# Antibody replacements at a helix-and-strand site on an ester cyclase

This site on an ester cyclase from Streptosporangiaceae poses a problem of mixed chemistry. Acids, amides and threonines lie beside small hydrophobic patches, so a binder must cover the nonpolar surface while finding partners for the polar groups it shields from water.

Target sequence: MSDLWAVKRQLADALNEHNLEAVLEVFSPDAVLVSPFGVAEGHEQIGWMYEQVFRSFPDFQLIVWYEATACDAPMMVEWTATGTHLGPILLPDGREMEATNRPVTFRGTCASFVEDGKIKTHREYFDQLELYTQLGLGLAEVAS

Starting antibody Fv: VH: QVQLTESGPGLVAPSQSLSITCTVSGFKLSLSDIHWVRQPPGKGLEWLVVIFLADQTVYNSALKSRLSISKDNSKSQVFLKMNSLQTDDTAMYYCARGLRMSYWGQGTTLTVSS VL: DIELTQSPATLSVTPGDSVSLSCRASQSILSFLHWYQQKSHESPRLLIKYANQLESGIPSRFSGSGSGTDFTLSINSVETEDFGMYFCQQNDSLPYTFGGGTKLEIK

Backbone model:
Amino acid sequence: MSDLWAVKRQLADALNEHNLEAVLEVFSPDAVLVSPFGVAEGHEQIGWMYEQVFRSFPDFQLIVWYEATACDAPMMVEWTATGTHLGPILLPDGREMEATNRPVTFRGTCASFVEDGKIKTHREYFDQLELYTQLGLGLAEVAS
Amino acid sequence: QVQLTESGPGLVAPSQSLSITCTVSGFKLSLSDIHWVRQPPGKGLEWLVVIFLADQTVYNSALKSRLSISKDNSKSQVFLKMNSLQTDDTAMYYCARGLRMSYWGQGTTLTVSS
Amino acid sequence: DIELTQSPATLSVTPGDSVSLSCRASQSILSFLHWYQQKSHESPRLLIKYANQLESGIPSRFSGSGSGTDFTLSINSVETEDFGMYFCQQNDSLPYTFGGGTKLEIK
Repeated sequence: MSDLWAVKRQLADALNEHNLEAVLEVFSPDAVLVSPFGVAEGHEQIGWMYEQVFRSFPDFQLIVWYEATACDAPMMVEWTATGTHLGPILLPDGREMEATNRPVTFRGTCASFVEDGKIKTHREYFDQLELYTQLGLGLAEVAS
Repeated sequence: QVQLTESGPGLVAPSQSLSITCTVSGFKLSLSDIHWVRQPPGKGLEWLVVIFLADQTVYNSALKSRLSISKDNSKSQVFLKMNSLQTDDTAMYYCARGLRMSYWGQGTTLTVSS
Repeated sequence: DIELTQSPATLSVTPGDSVSLSCRASQSILSFLHWYQQKSHESPRLLIKYANQLESGIPSRFSGSGSGTDFTLSINSVETEDFGMYFCQQNDSLPYTFGGGTKLEIK
């Protein structure tokens, strides 16, 4: 079995270079990415999702803590991401929020299932409230 | 092969303006971030400005009133302008590519002197 | 702005010695710290990214450690080609900043 964690290191390196072609090469052509932003199927949708991240946070970067778990099936890691909100961000209600110029730091975990040396299923988990409160948004009660 | 090449006037009188150009090759400028960094003779590195691939710009806090950056993706060129030059603006000026500045030009010397 | 303080300012060593260079940040920058080498009459060269990741093509005698505010660049068995200036740089927060540098010189 090859070093399955090499796939995760390749993804992190590609994300930190904002190299979309290199990011997509880590994913199978029919891969599925699940995140708080939604579900992306295949390279076109996965590419669009990452393009939105780079659009909103042109200085987006992450550090991965590969030793946070001993689990390699699925391959699970913790990460911390930073960026500055310098471009529009799409909110869950469908509105675009204009750049606030605010810095953000947020943390998450992901689980990756690899087949034939490429990511087939990738699941991202992070706290959206942690992100949005740094942008100046808060919780509101939903009327019933 | 990634290359960055700075070019500028070399010698400029005080109170005038600087215009220097970073010409790039081996990558698409429209997909890259470009920084300017300067180094006065015998001193350390001072970060000046970044222009991100989508044209957002962020300047050194102390210098932002005198700096502007722009680019022309079709010519593969990035332009730095600095107004109201003084003798302490004498330095080597570098352009560099990427969030971690992994590729640097060879620099161009600016001397501000009467 | 985040201030980076490098120490010592100058470090005089004999080839073959092992050395450590310090960089301290005025606030936590997590691991978003990078190390550059600048030899005489040359442009800076990236050595270490994200505190401890060796850049491609850099000799393994270079290593980095630290997180938060305290960072170290180590050179195991200094070679004659290693003499020059070393700068740390943070890109955790805009505006980005460099440390003042450490000069590594022959004793």

All structures and outcomes here come from a structural model and are plausible predictions that no measurement has confirmed. Numbering is sequential along each chain and follows no antibody scheme.

At the start, light-chain F32, Y50 and N91 surround Q61 on a target strand. Heavy-chain F52 and Q56 cover target loop residues P58 and L86, while heavy-chain R100 forms a salt bridge with target E17 and a hydrogen bond to the backbone of target N16.

## Light-chain N91R

N91, in CDR-L3, hydrogen-bonds to target Q61 through both backbone and side chain. Arginine is computed to be unfavorable against the starting design. Only the backbone bond survives, and although contacts appear elsewhere, the long, charged side chain probably fits poorly here.

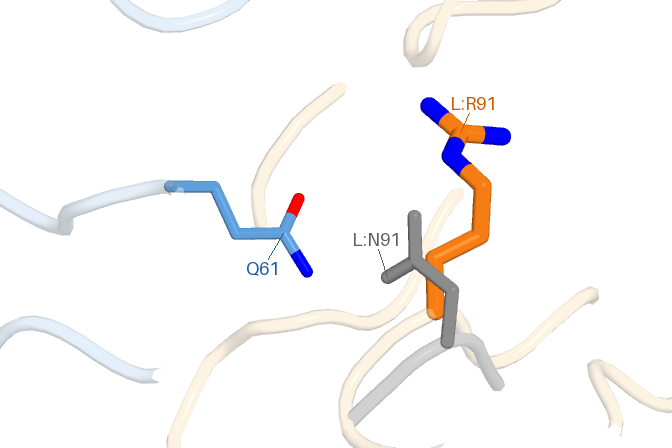
Light-chain N91R beside target Q61, with the old side chain gray, the new one orange and the target blue. In every panel, a dashed line is a polar contact in that particular model; the text goes by what most predictions agree on, which may be fewer bonds.

## Heavy-chain D33L+L99F

D33, in CDR-H1, grazes target P58, while L99, in CDR-H3, rests against target H18 and D59. The pair is computed to be strongly unfavorable, and the model cannot place the antibody reliably. The ring may crowd the target loops, but its effect cannot be separated from the loss of the acid.

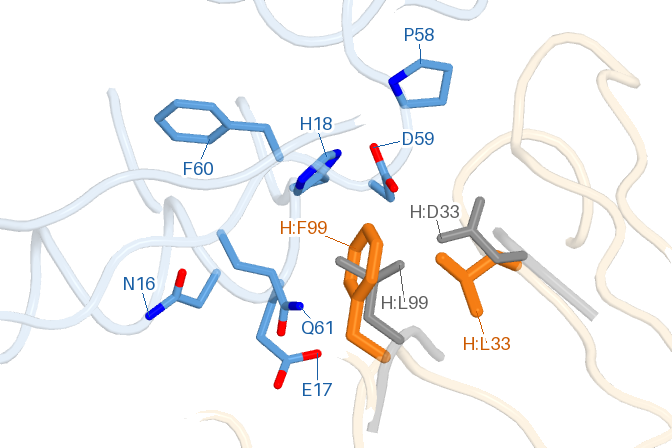
Heavy-chain D33L+L99F with target H18, P58, D59 and nearby residues.

## Light-chain Y50R+L94N

Y50, in CDR-L2, lies against target N16 and hydrogen-bonds to Q61. L94, in CDR-L3, only brushes target D59, T84 and L86. This variant is computed to be far less favorable than the running best, and its binding geometry is uncertain. Losing the tyrosine's ring and hydroxyl is a plausible cause, though either replacement could contribute.

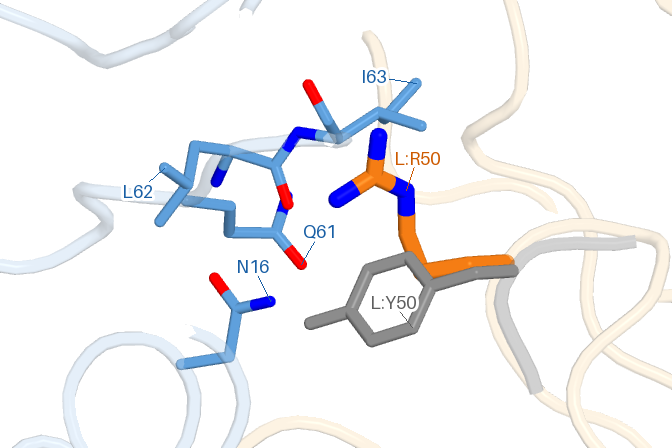
Light-chain Y50R laid onto the earlier design's pose, near target N16, Q61, L62 and I63.

## Heavy-chain L99A

Alanine trims the leucine that contacts target H18 and D59. The computed effect is neutral, and the starting design remains the running best. A99 meets target E17 and H18, and heavy-chain K28 gains a salt bridge to target E21. Such gains may offset the packing lost on target L62, I63 and L86.

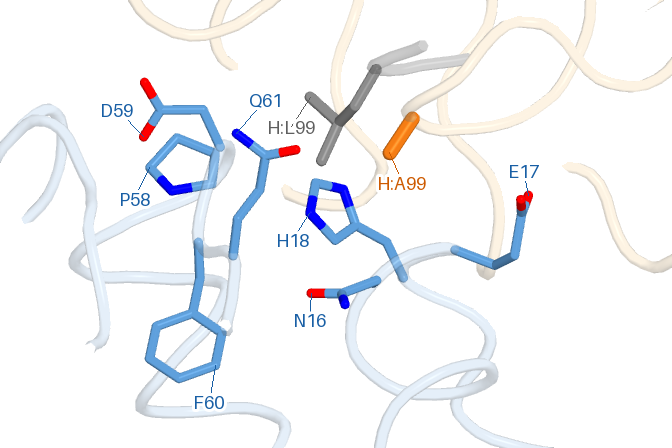
Heavy-chain L99A among target residues including E17, H18 and D59.

## Light-chain Q53K

Q53, in CDR-L2, sits just within reach of target D13. Lysine is computed to be unfavorable. It finds no lasting partner, so a nearby acid does not guarantee a salt bridge. Packing on target L62, I63 and L86 recedes, but it does so in the neutral heavy-chain L99A variant too, leaving the penalty unexplained.

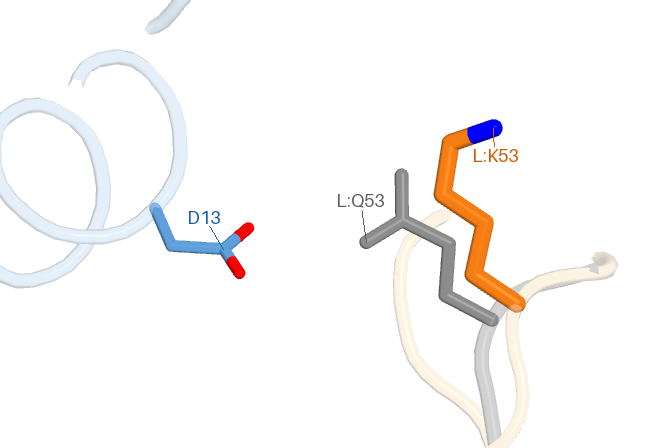
Light-chain Q53K with target D13.

## Light-chain L30W+Y96R

L30, in CDR-L1, skims target I63, T80, T82 and T105, and Y96, in CDR-L3, lightly meets target D59. Together the replacements are computed to be strongly unfavorable. No dependable complex emerges, so neither crowding by tryptophan nor disruption by arginine can be singled out.

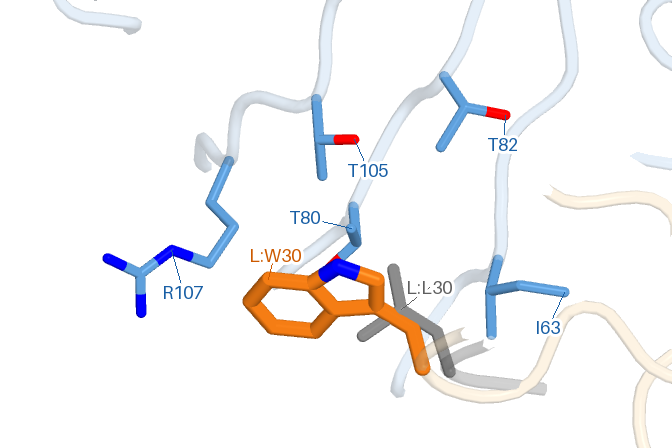
Light-chain L30W with target I63, T80, T82, T105 and R107.

## Light-chain F32Y

F32, in CDR-L1, spreads over target Q61, L62, I63 and T82. Adding a hydroxyl is computed to make little difference, and phenylalanine stays. Y32 hydrogen-bonds to target T82 and still covers Q61 and I63, but no longer L62. The new bond may only repay lost packing and the cost of taking water from the hydroxyl.

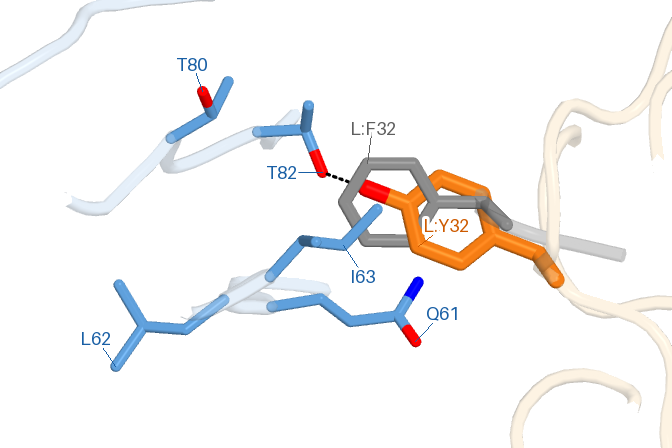
Light-chain F32Y with target Q61, L62, I63, T80 and T82.

## Light-chain N91H

Histidine replaces the asparagine whose backbone and side chain both bond to target Q61. The change is computed to be unfavorable. Both kinds of bond persist, so the contacts do not explain the result, though the ring may be too bulky for this position.

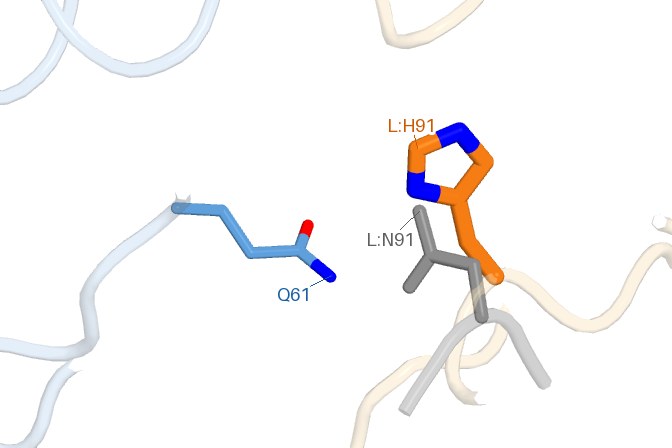
Light-chain N91H beside target Q61.

## Heavy-chain F52Y + light-chain D92N

Heavy-chain F52, in CDR-H2, covers target P58, D59 and L86, while light-chain D92, in CDR-L3, grazes target T82. The variant is computed to be about level with the running best and is not kept. Y52 covers the same patch, N92 stays marginal, and light-chain L94 gains contact with target T84. Both replacements largely preserve shape, which probably explains the tolerance.

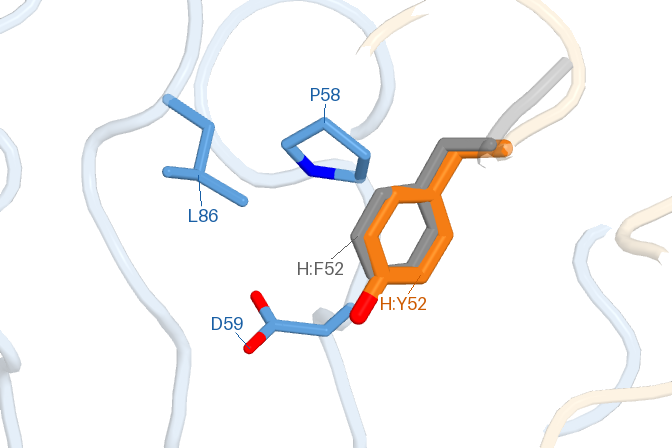
Heavy-chain F52Y with target P58, D59 and L86.

## Light-chain Y50H+N91Y

Both original residues hydrogen-bond to target Q61, and Y50 also leans on target N16. Changing them together is computed to be strongly unfavorable, with no trustworthy placement of the antibody. A shorter side chain at 50 and a much larger one at 91 may distort the space that receives Q61.

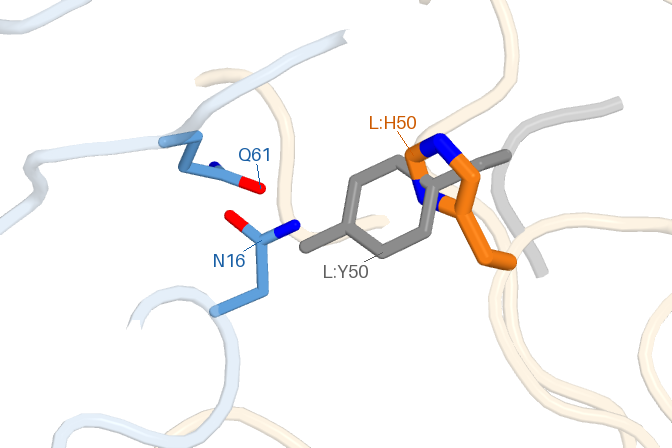
Light-chain Y50H with target N16 and Q61.

## Heavy-chain L99I + light-chain D92F

Heavy-chain L99 contacts target H18 and D59, whereas light-chain D92 scarcely reaches target T82. This pair is computed to be favorable and becomes the running best. I99 keeps the leucine's partners and adds target Q61, while F92 settles against T82. Better packing or the removal of an acid facing an acidic target could account for the gain, and neither replacement can claim it alone.

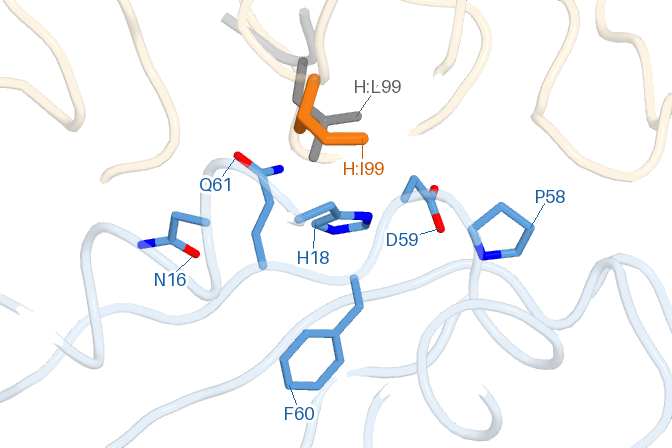
Heavy-chain L99I among target residues including H18, D59 and Q61.

## Light-chain L30R+Y50G

In the running best, L30 brushes target T80 and T105, while Y50 lies against target N16, Q61 and I63 and hydrogen-bonds to Q61. The outcome is computed to be strongly unfavorable. R30 rests on T105, but G50 keeps only a glancing contact with I63, and heavy-chain R100 loses its bond to the target N16 backbone. The gap left by tyrosine is the likelier cause, although the pair does not isolate it.

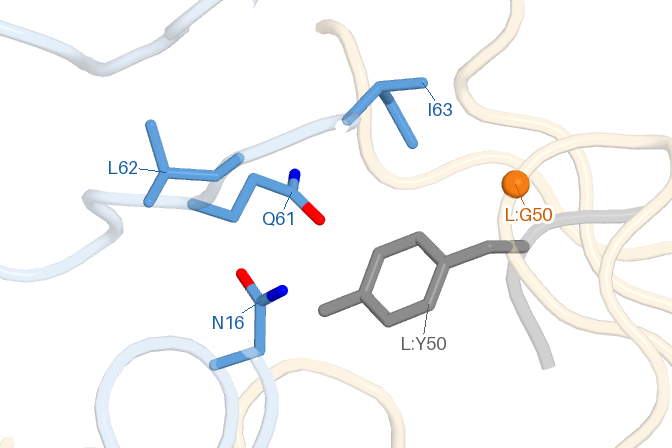
Light-chain Y50G with target N16, Q61, L62 and I63.

## Heavy-chain F52M+Q56V

These CDR-H2 residues share target P58 and L86, and F52 also reaches target D59. Replacing both is computed to be strongly unfavorable, and the model settles on no convincing arrangement. Flexible methionine and short valine are both nonpolar, which suggests that this patch needs a matching shape as well as hydrophobic surface.

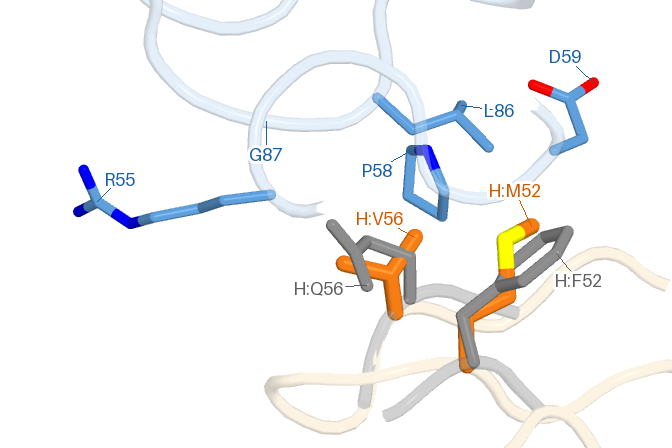
Heavy-chain F52M+Q56V laid onto the earlier design's pose, near target R55, P58, D59, L86 and G87.

## Light-chain N91S

Serine shortens the residue whose side chain and backbone bond to target Q61. It is computed to be favorable and joins the running best. S91 keeps both kinds of bond. Light-chain L94 now contacts target D59, while heavy-chain I99 leaves D59 and light-chain F92 loses its packing on target T82. Given the arginine and histidine results, a smaller side chain probably lets Q61 seat more comfortably.

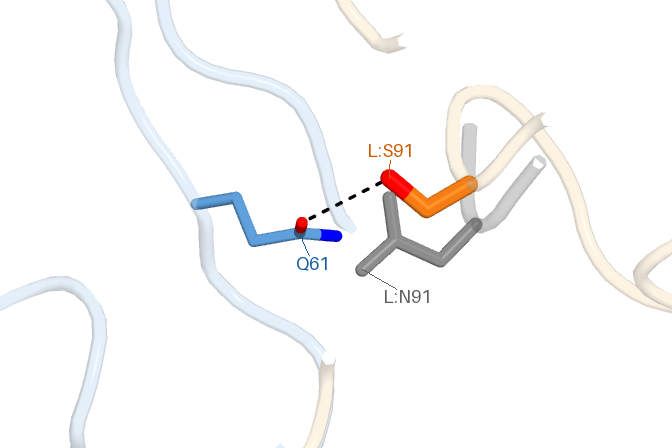
Light-chain N91S beside target Q61.

## Light-chain S91A

Alanine removes the hydroxyl with which S91 bonds to target Q61. The replacement is computed to be neutral, so serine is carried forward. Only the backbone bond remains, suggesting that small size matters more here than a side-chain hydrogen bond.

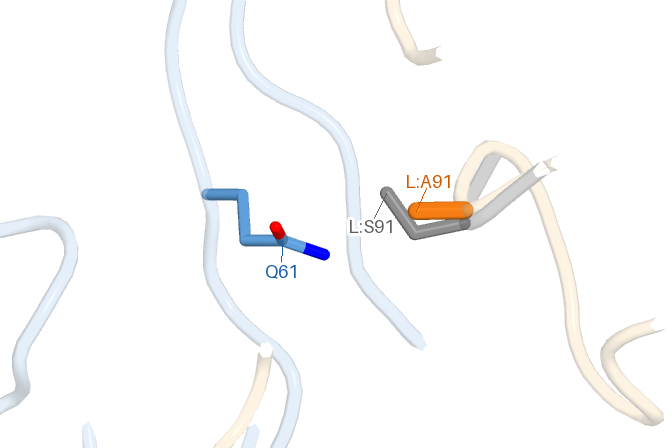
Light-chain S91A beside target Q61.

## Heavy-chain D33S + light-chain L30I

Heavy-chain D33 grazes target P58, and light-chain L30 now rests on target T80. Computed to be favorable, this variant becomes the running best. S33 has no persistent target contact, I30 lies against target W65, and light-chain S31 loses contact with target I63. The gain may come from isoleucine meeting the indole ring, from removing a negative charge near the loop bearing target D59, or from both.

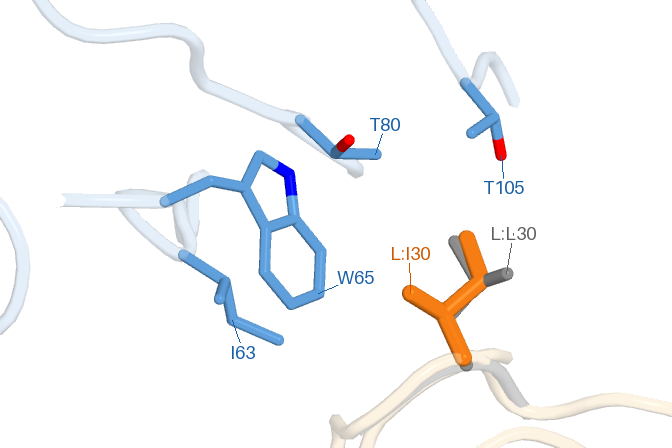
Light-chain L30I with target I63, W65, T80 and T105.

## Light-chain Y96L

Y96 makes only faint contact with target D59 and Q61. Leucine is computed to be strongly unfavorable and is not kept. L96 has no stable target partner, light-chain I30 loses target W65, and light-chain L94 loses target D59, although heavy-chain R97 gains a salt bridge to target E17. The tyrosine may support the binding loops in a way that its direct contacts understate.

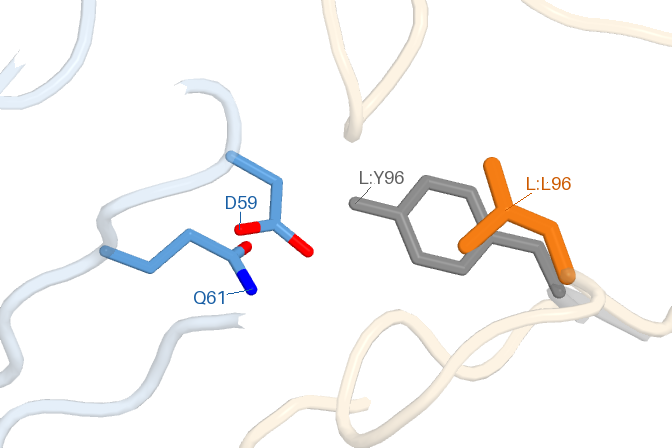
Light-chain Y96L with target D59 and Q61.

## Heavy-chain D33S+L99I with light-chain L30I+N91S+D92F

The overall best design carries these five replacements and is computed to be far more favorable than the start, with a confidently modelled interface.

Final sequence: VH: QVQLTESGPGLVAPSQSLSITCTVSGFKLSLSSIHWVRQPPGKGLEWLVVIFLADQTVYNSALKSRLSISKDNSKSQVFLKMNSLQTDDTAMYYCARGIRMSYWGQGTTLTVSS VL: DIELTQSPATLSVTPGDSVSLSCRASQSIISFLHWYQQKSHESPRLLIKYANQLESGIPSRFSGSGSGTDFTLSINSVETEDFGMYFCQQSFSLPYTFGGGTKLEIK

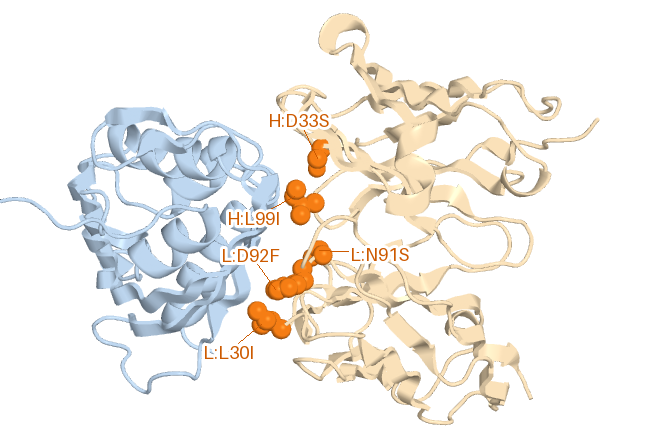
The whole final complex, with the target pale blue, the binder pale orange and the side chains that differ from the start as orange spheres.

The predictions favor an interface centered on target Q61. Light-chain F32 and Y50 supply aromatic surface, with Y50 adding a hydrogen bond, and tyrosine is tolerated at 32. Light-chain 91 does best as a small serine or alanine whose backbone bonds to Q61. Heavy-chain I99 also contacts Q61, though the neutral alanine variant suggests that bulk at 99 is not essential.

Around that center, the model favors an aromatic at heavy-chain 52 over target P58, D59 and L86. Heavy-chain Q56 and V58 also cover L86, and Q56 bonds to its backbone. Heavy-chain R100 supplies a positive charge for target E17 and a bond to the N16 backbone. In the light chain, I30 meets target W65, L94 meets target D59, and the F92 backbone bonds to target T82. The favored design also sheds acids at heavy-chain 33 and light-chain 92, though each gain comes with a second replacement.

The predictions argue against large side chains at light-chain 91, lysine at light-chain 53, and giving up light-chain Y96. Every variant that replaces light-chain Y50 fares very poorly, as does exchanging heavy-chain F52 and Q56 together, although all of these are paired changes. Despite the site's acids, no variant that adds arginine or lysine is computed to be favorable, so the predictions favor keeping the aromatic residues and refining the fit around them.